The target was a DUF1330 domain-containing protein from Rhodobacterales: MEDEFGQSFVNSPPFHRDGPKRGYWVISIRILDEARYFTYLEAAIDAIDSLGGRMVIRSPEVIVGVGTPKPRLVVVEFGSLADAQKAFEDIAQQTAMLLYEGIAEYDLAIVEGYDDFG

The starting binder was a 121-residue nanobody: QVQLQESGGGVVGPGGSLRLACAFSGRILRFDDLAWFRQTPGEERDFVAAITWSGGRTSYGDFVEGRFTITRDNAKNTVNLQMNFLKPEDTADYYCAAIAFDGSGRLGFYWGQGTQVTVSS

Predicted structure:
């Protein structure tokens, strides 16, 4: 039963959120075999797009503040954390082969975004 | 929509030099990586060289052994491959490739049509 008249957002709680937070892959990469990496990347770009991913950061150079981060950073955005997790499951076997074949060293973290609608 | 076109191929004797160029056209929001590959009939493409659009990083296939140099020319909107001390085993079709965001903001991997290099023995 809809008992509210007019604009419900006028009466909403202060921290009302619509929809799920975005999901992200945060990837740091050191390329070991350029030829095979670029071949993988051609296929990976198409796969990520078909899985609903959007590349929002792709940095060929990382400015080091402190520590020894890997030299390339990629962040892929998905509609939700669940979408990001599912997309990774769909490519997990191919990803494992990159490591075993010595094509690249990489870390891939799957995280939920933080939105402050303040 | 992003289009790449190679030029500069041809026939040369051993020890000779060629300069390949790859011109870009179409609605390109941003380039990321630019590369050259080569291919002989019936084989997979071999990596030749890559350069980041910023120019901060370059890399070369092992077989290059310091003989080739990849550069970019922002004024001409090209990426170039200077090839020196050419050997018969360098005979191949040479393709440029780009990783780029097109005008709609979608990331893509784009290939040129290829240019033939023949080093006759």
């Amino acid at each position: 039963m809809e008992d509210e008249f007019g604009q419900s957002f006028v009466n909403s709680p202060p921290f009302h959120r619509d929809g799920p937070k975005r999901g992200y892959w945060v990837i740091s990469i050191r390329i070991l075999d350029e030829a095979r990496y670029f071949t993988y990347l051609e296929a990976a770009i198409d796969a990520i797009d078909s899985l609903g991913g959007r590349m929002v950061i792709r940095s060929p150079e990382v400015i080091v503040g402190v520590g020894t981060p890997k030299p390339r950073l990629v962040v892929v955005e998905f509609g939700s954390l669940a979408d990001a997790q599912k997309a990774f499951e769909d490519i997990a076997q191919q990803t494992a082969m990159l490591l075993y074949e010595g094509i690249a060293e990489y870390d891939l973290a799957i995280v939920e975004g933080y939105d402050d609608f303040g | 929509q992003v289009q790449l076109q190679e030029s500069g191929g041809g026939v040369v004797g051993p020890g000779g030099s060629l300069r390949l160029a790859c011109a870009f056209s179409g609605r390109i929001l941003r380039f990321d990586d630019l590369a050259w590959f080569r291919q002989t009939p019936g084989e997979e493409r071999d990596f030749v060289a890559a350069i980041t659009w910023s120019g901060g990083r370059t890399s070369y296939g092992d077989f290059v052994e310091g003989r080739f140099t990849i550069t970019r020319d922002n004024a001409k909107n090209t990426v170039n491959l200077q090839m020196n001390f050419l050997k018969p085993e360098d005979t191949a079709d040479y393709y440029c490739a780009a990783i780029a965001f097109d005008g709609s903001g979608r990331l893509g991997f784009y290939w040129g049509q290829g240019t033939q290099v023949t080093v006759s023995s």

The site combined a target helix, bearing hydrophobic Phe38, Leu41 and Ile45 among acidic residues, with strands and a loop carrying Met55, Arg58, Pro60, Glu61 and Arg72. Residues are numbered sequentially along each chain, not by an antibody scheme. Every structure and binding outcome described here was computed, not measured. Each variant was compared with its parent sequence, the best design up to that point.

D33E lengthened a CDR1 aspartate that lay against target Phe38 and formed salt bridges with Arg58 and Arg72. The modelled interaction was essentially unchanged, and the edit was not kept. The glutamate retained target Phe38 and Arg72 but not Arg58, so extra reach apparently offered nothing in this setting.

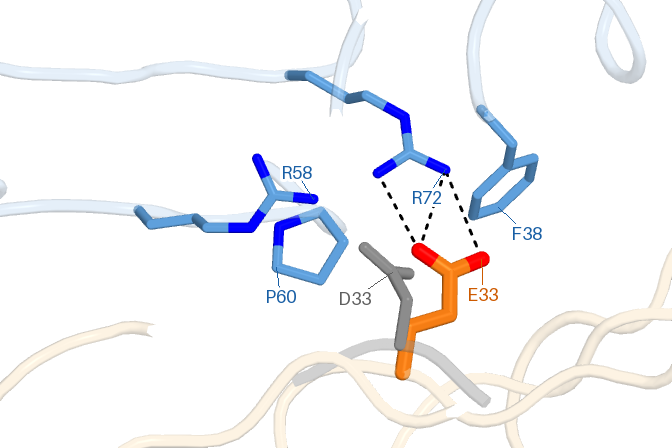
D33E is shown with the old side chain gray, the new one orange, and target Phe38, Arg58, Pro60 and Arg72 blue. Only one of the repeated predictions is pictured each time, with dashes for its possible hydrogen bonds; the text counts only contacts that most of the models share.

I99R replaced a CDR3 isoleucine that touched target Phe38, Leu41 and Arg58. The predicted effect was strongly negative, and the binder could not be placed reliably. A positive charge was probably ill suited to a hydrophobic patch bordered by arginine.

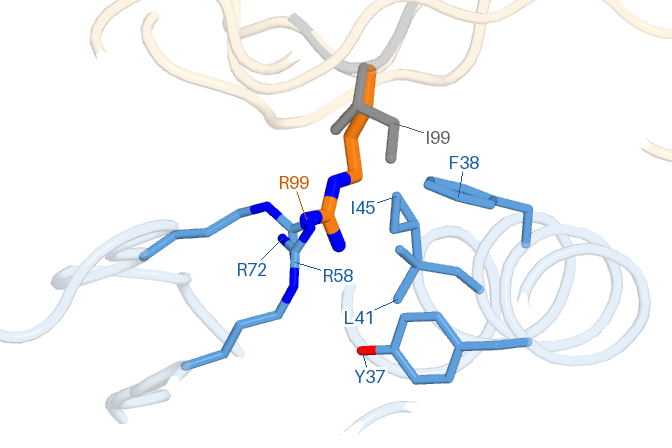
I99R is overlaid on the parent's pose near target Phe38, Leu41 and Arg58.

G56S added a side chain to a CDR2 glycine that only grazed target Glu61. Predicted binding held level, and the parent sequence stood. The serine hydrogen-bonded to that glutamate, but binder Thr52 lost target Pro60, perhaps offsetting the gain.

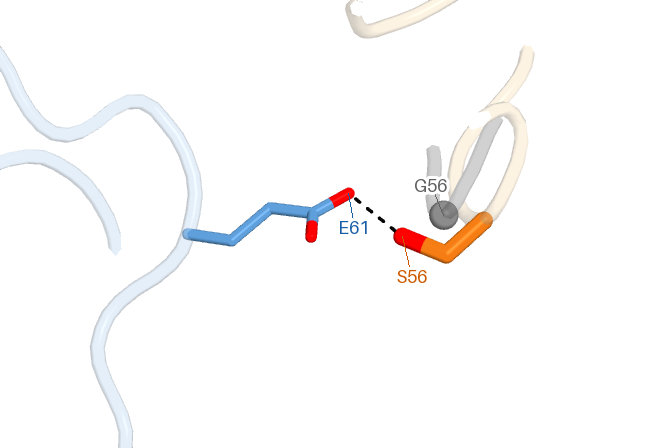
G56S is shown beside target Glu61.

T52L exchanged the CDR2 threonine resting on target Pro60 for leucine. The predicted effect was neutral, so threonine stayed. Leucine merely brushed target Phe38 and Arg72, and gains and losses elsewhere seemed to cancel.

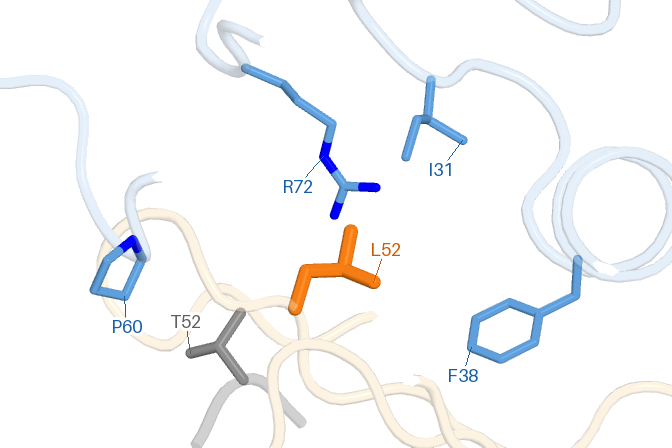
T52L appears with target Ile31, Phe38, Pro60 and Arg72.

D32G removed a CDR1 carboxylate paired with target Arg58. The modelled interaction became much weaker, with no dependable binding geometry. Loss of the salt bridge, a more flexible loop, or both could have been responsible.

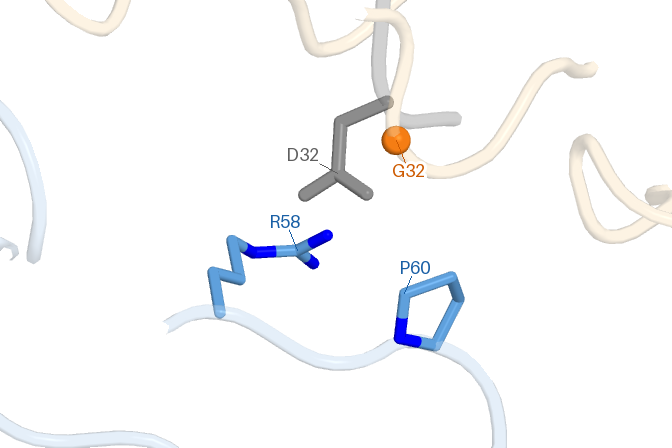
D32G is shown near target Arg58 and Pro60.

G56L, R106D and F109Y came together. The glycine and arginine had skimmed target Glu61 and Asp49, respectively, while the phenylalanine lay on target Phe38, Glu42 and Ile45. The predicted effect was sharply negative. No trustworthy pose emerged; the new aspartate may have been repelled by the acidic helix, but no edit could be singled out.

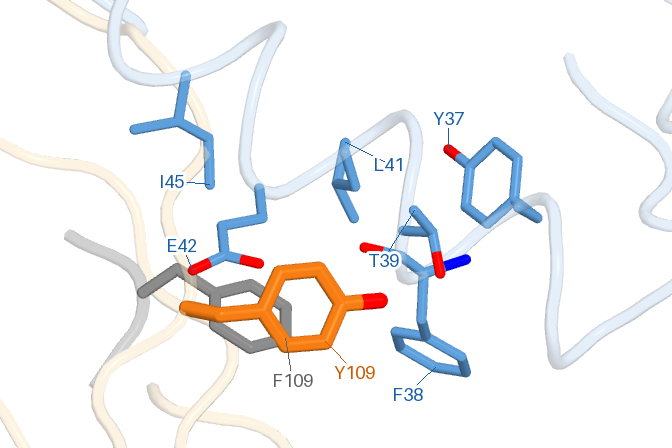
F109Y is overlaid on the parent's pose near target Phe38, Glu42 and Ile45.

R106K preserved the charge of the CDR3 arginine at the fringe of target Asp49. The modelled interaction was about as strong as before, and arginine was retained. Lysine formed a salt bridge with that aspartate, but such peripheral pairs probably earn little in competition with water.

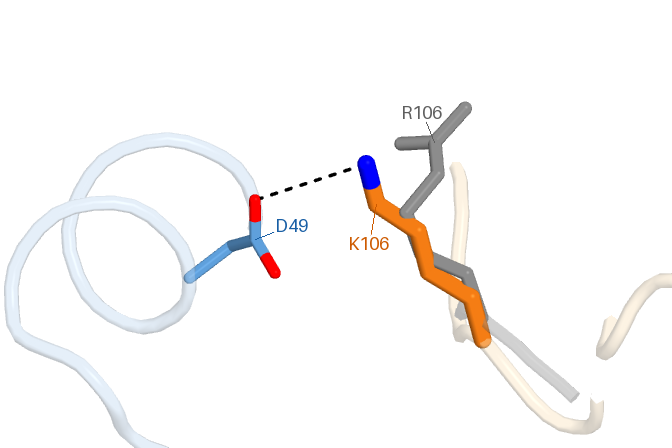
R106K appears beside target Asp49.

T52Y put an aromatic ring where threonine had met target Pro60. The modelled interaction weakened. Tyrosine made only glancing contact with target Arg72, and binder Phe47 lost target Glu34. The ring may have been too bulky for a position that had tolerated leucine.

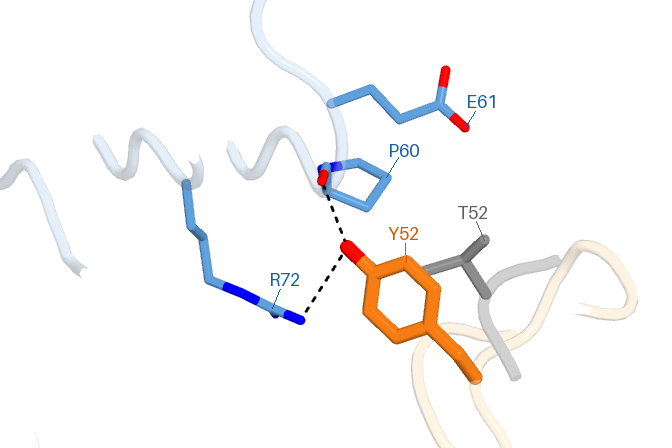
T52Y is shown with target Pro60, Glu61 and Arg72.

F31N replaced a CDR1 phenylalanine that had no consistent contact with the target. The modelled interaction became much stronger, and this variant became the parent sequence. Asparagine hydrogen-bonded to target Ser59 and rested on Pro60, while binder Arg57 gained a hydrogen bond to that proline's backbone and binder Phe109 reached target Leu41. A smaller, polar residue plausibly let CDR1 settle against this edge of the site.

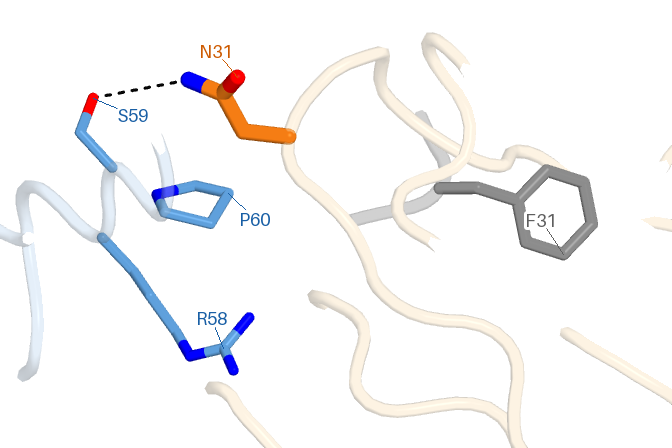
F31N is shown near target Arg58, Ser59 and Pro60, with the old binder overlaid on the new pose.

G56D, R57K and I99L were combined. The glycine had grazed target Glu61, the arginine had hydrogen-bonded to target Pro60 and Glu61, and the isoleucine had touched target Phe38 and Leu41. A large negative effect was predicted. Neither new CDR2 residue held a contact, and leucine lay against target Ile45 and Arg58 instead. Either the loosened loop or the shifted packing could have mattered.

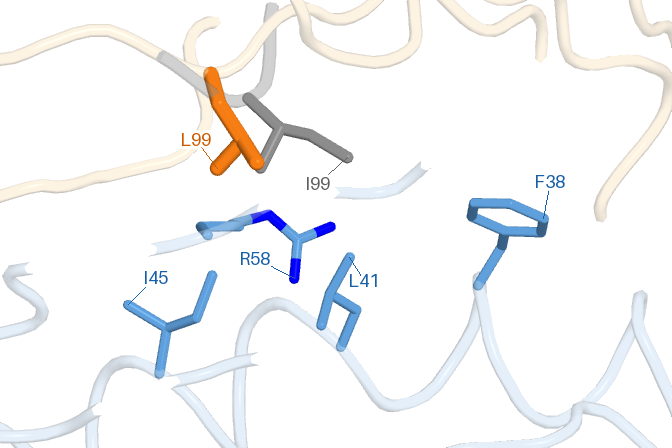
I99L appears among target Phe38, Leu41, Ile45 and Arg58.

T52V, R57E and I99F altered the same arginine and isoleucine, along with the threonine on target Pro60. The modelled interaction was far weaker, and the binder's placement became uncertain. Repulsion from target Glu61 and crowding at the helix were both possible causes.

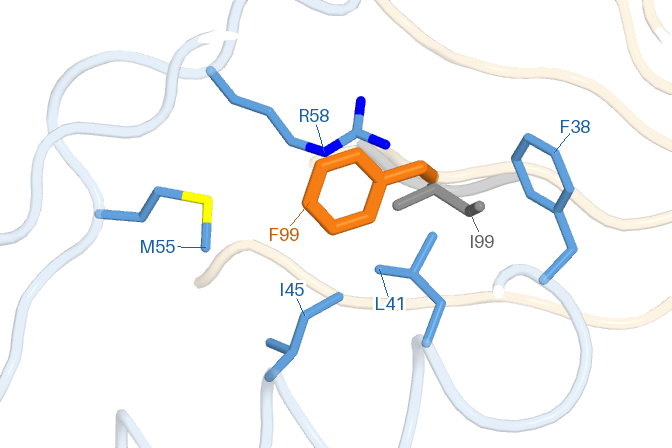
I99F is shown with target Phe38, Leu41, Ile45, Met55 and Arg58.

N31L, G56N and F109Y changed the asparagine on target Ser59 and Pro60, the glycine near target Glu61, and the ring on target Leu41, Glu42 and Ile45. The predicted effect was strongly negative. Tyrosine kept those helix contacts and added target Phe38, but the other two new residues made no stable contact. Losing the asparagine's interactions probably contributed, although that edit was not isolated.

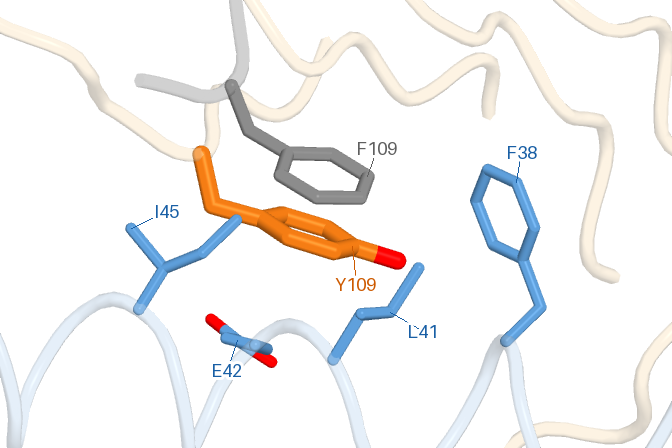
F109Y appears against target Phe38, Leu41, Glu42 and Ile45.

F109W alone enlarged the CDR3 ring lying across target Leu41, Glu42 and Ile45. This greatly weakened the modelled interaction. Tryptophan kept the first two contacts and gained a backbone hydrogen bond with the glutamate, but lost the isoleucine, suggesting that phenylalanine better matched the helix surface.

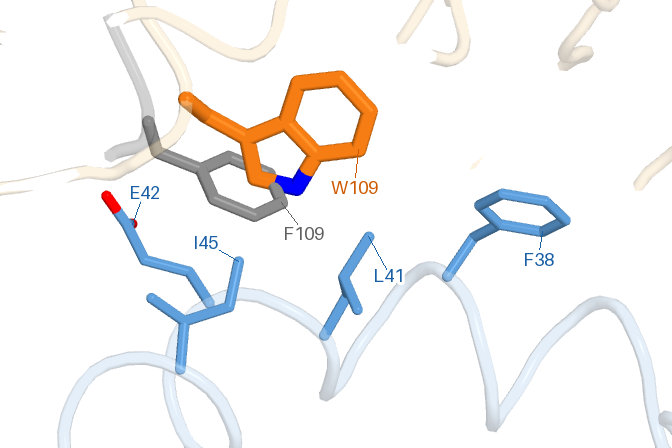
F109W is shown with target Phe38, Leu41, Glu42 and Ile45.

D33E recurred in the parent sequence containing Asn31, where the aspartate paired only with target Arg58. The predicted effect was positive, and the edit was carried forward. Glutamate bridged both target Arg58 and Arg72 and touched Phe38 and Pro60. The earlier F31N edit had probably repositioned CDR1 so that an extra methylene, previously of no benefit, became useful.

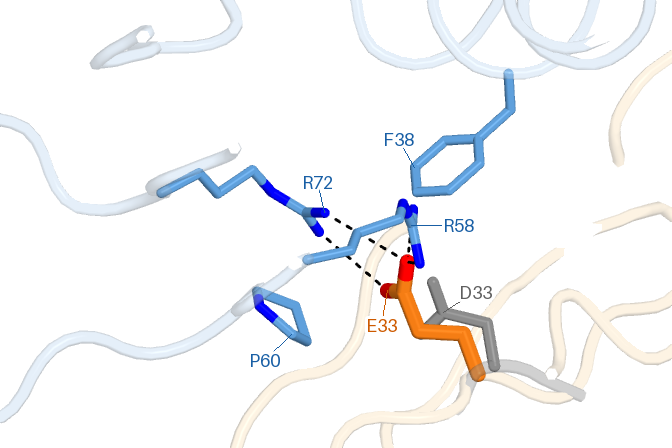
D33E appears among target Phe38, Arg58, Pro60 and Arg72.

A50M, S59K and L107Y enlarged three binder residues. The alanine had touched target Phe38, the serine target Glu34 and Phe38, and the leucine target Ile45, Met55 and Arg58. Together the edits weakened the modelled interaction. All those partners remained, with lysine adding a salt bridge to target Glu34 and tyrosine a hydrogen bond to Arg58. Binder Ser54 lost its hydrogen bond to target Glu61, but the contacts did not clearly explain the result.

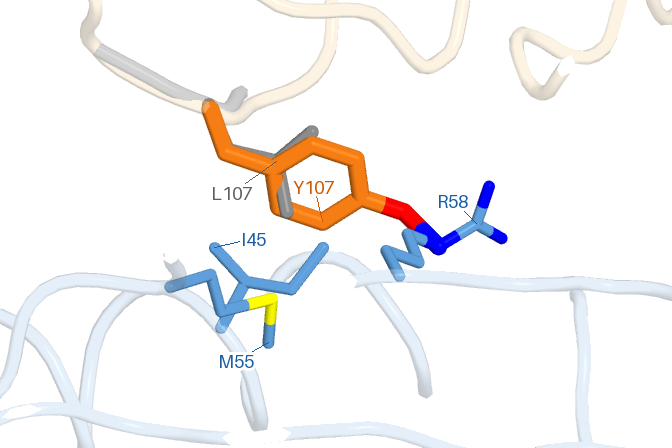
L107Y is shown beside target Ile45, Met55 and Arg58.

R57S, S59Y and L107V changed that same serine and leucine, plus the arginine that engaged target Pro60 and Glu61 while lying close to Arg72. The modelled interaction grew stronger, and all three edits entered the parent sequence. Binder Ser57 and Thr52 hydrogen-bonded to target Glu61, while valine kept only target Met55. Tyrosine covered target Ile31, Glu34 and Phe38 and hydrogen-bonded to Arg72. Relief of charge repulsion and broader aromatic packing may both have helped, though their shares could not be separated.

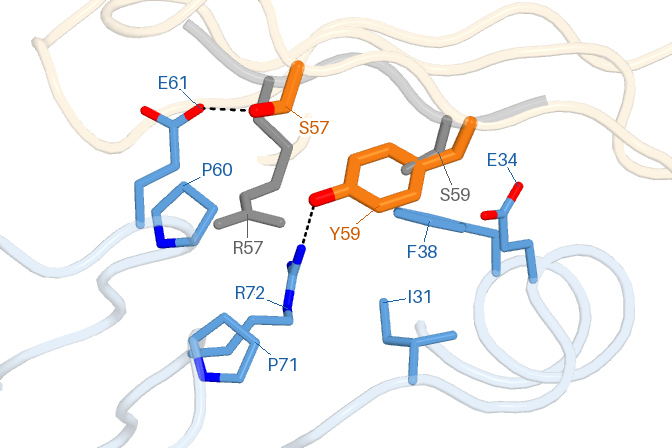
S59Y and R57S appear with target Ile31, Glu34, Phe38, Glu61 and Arg72.

E33Y replaced the glutamate bridging target Arg58 and Arg72. The predicted effect was large and negative. Tyrosine still touched target Phe38 and Pro60 and hydrogen-bonded to Arg72, but both of the position's salt bridges were gone. A neutral ring apparently could not substitute for a carboxylate between two positive charges.

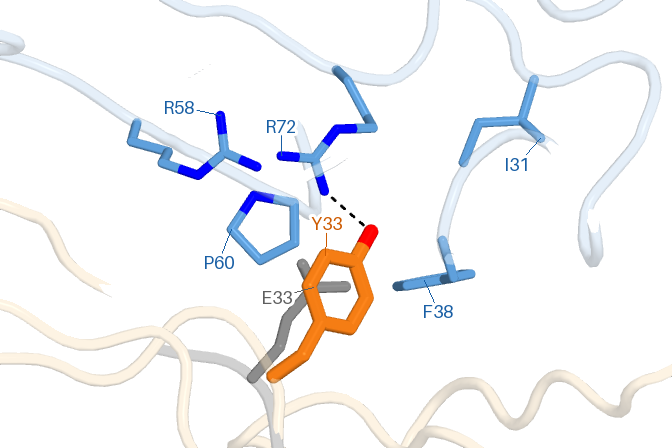
E33Y is shown among target Phe38, Arg58, Pro60 and Arg72.

N31S, G108W and F109L altered the asparagine on target Ser59 and Pro60, a glycine skimming target Ile45, and the phenylalanine on target Leu41, Glu42 and Ile45. The modelled interaction weakened greatly. Serine made a backbone hydrogen bond with target Arg58, tryptophan found no lasting partner, and leucine kept only target Glu42, which lost its hydrogen bond to binder Trp111. Thinner coverage of the helix was one plausible cause.

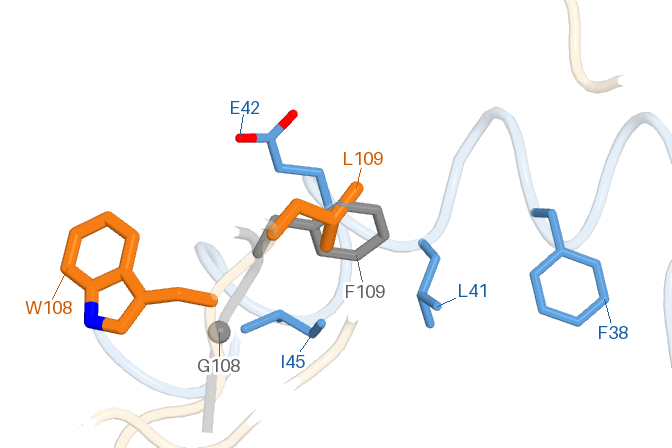
F109L and G108W appear with target Phe38, Leu41, Glu42 and Ile45.

The best design carried F31N, D33E, R57S, S59Y and L107V, and its confidently modelled interaction was much stronger than that of the starting binder: QVQLQESGGGVVGPGGSLRLACAFSGRILRNDELAWFRQTPGEERDFVAAITWSGGSTYYGDFVEGRFTITRDNAKNTVNLQMNFLKPEDTADYYCAAIAFDGSGRVGFYWGQGTQVTVSS

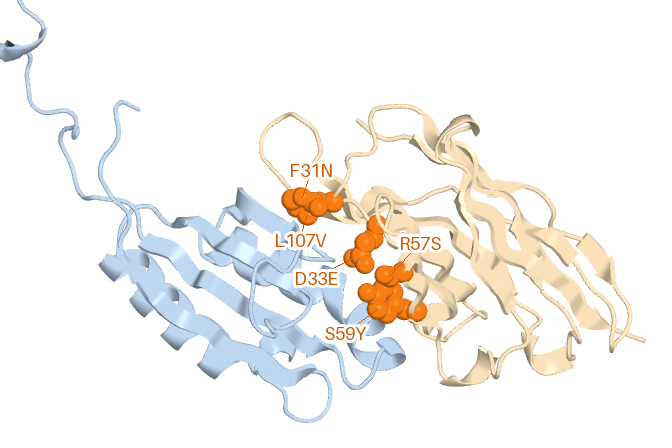
The whole complex is shown with the target pale blue, the binder pale orange, and side chains that differ from the start as orange spheres.

The predictions favored a binder that covered the target helix with closely fitting hydrophobic side chains. Binder Phe37, Phe47, Ala50 and Ile99 gathered around target Phe38, while binder Phe109 spanned target Leu41, Glu42 and Ile45. Beside this patch they favored a small polar residue, asparagine, at binder position 31 and, with that in place, a glutamate at 33 long enough to reach both target arginines. Serine at binder position 57, tyrosine at 59 and valine at 107 were favored as a set, with CDR2 supplying hydrogen bonds to target Glu61 and Arg72.

The predictions disfavored arginine at binder position 99, tryptophan at 109, and tyrosine at 33 or 52. Glycine at 32 was also costly in the starting binder, although the aspartate's salt bridge did not persist in the best design. Added polar contacts at binder positions 56 and 106 brought no predicted gain, suggesting that shape at the helix and charge at the arginine pair mattered more than extra bonds at the rim.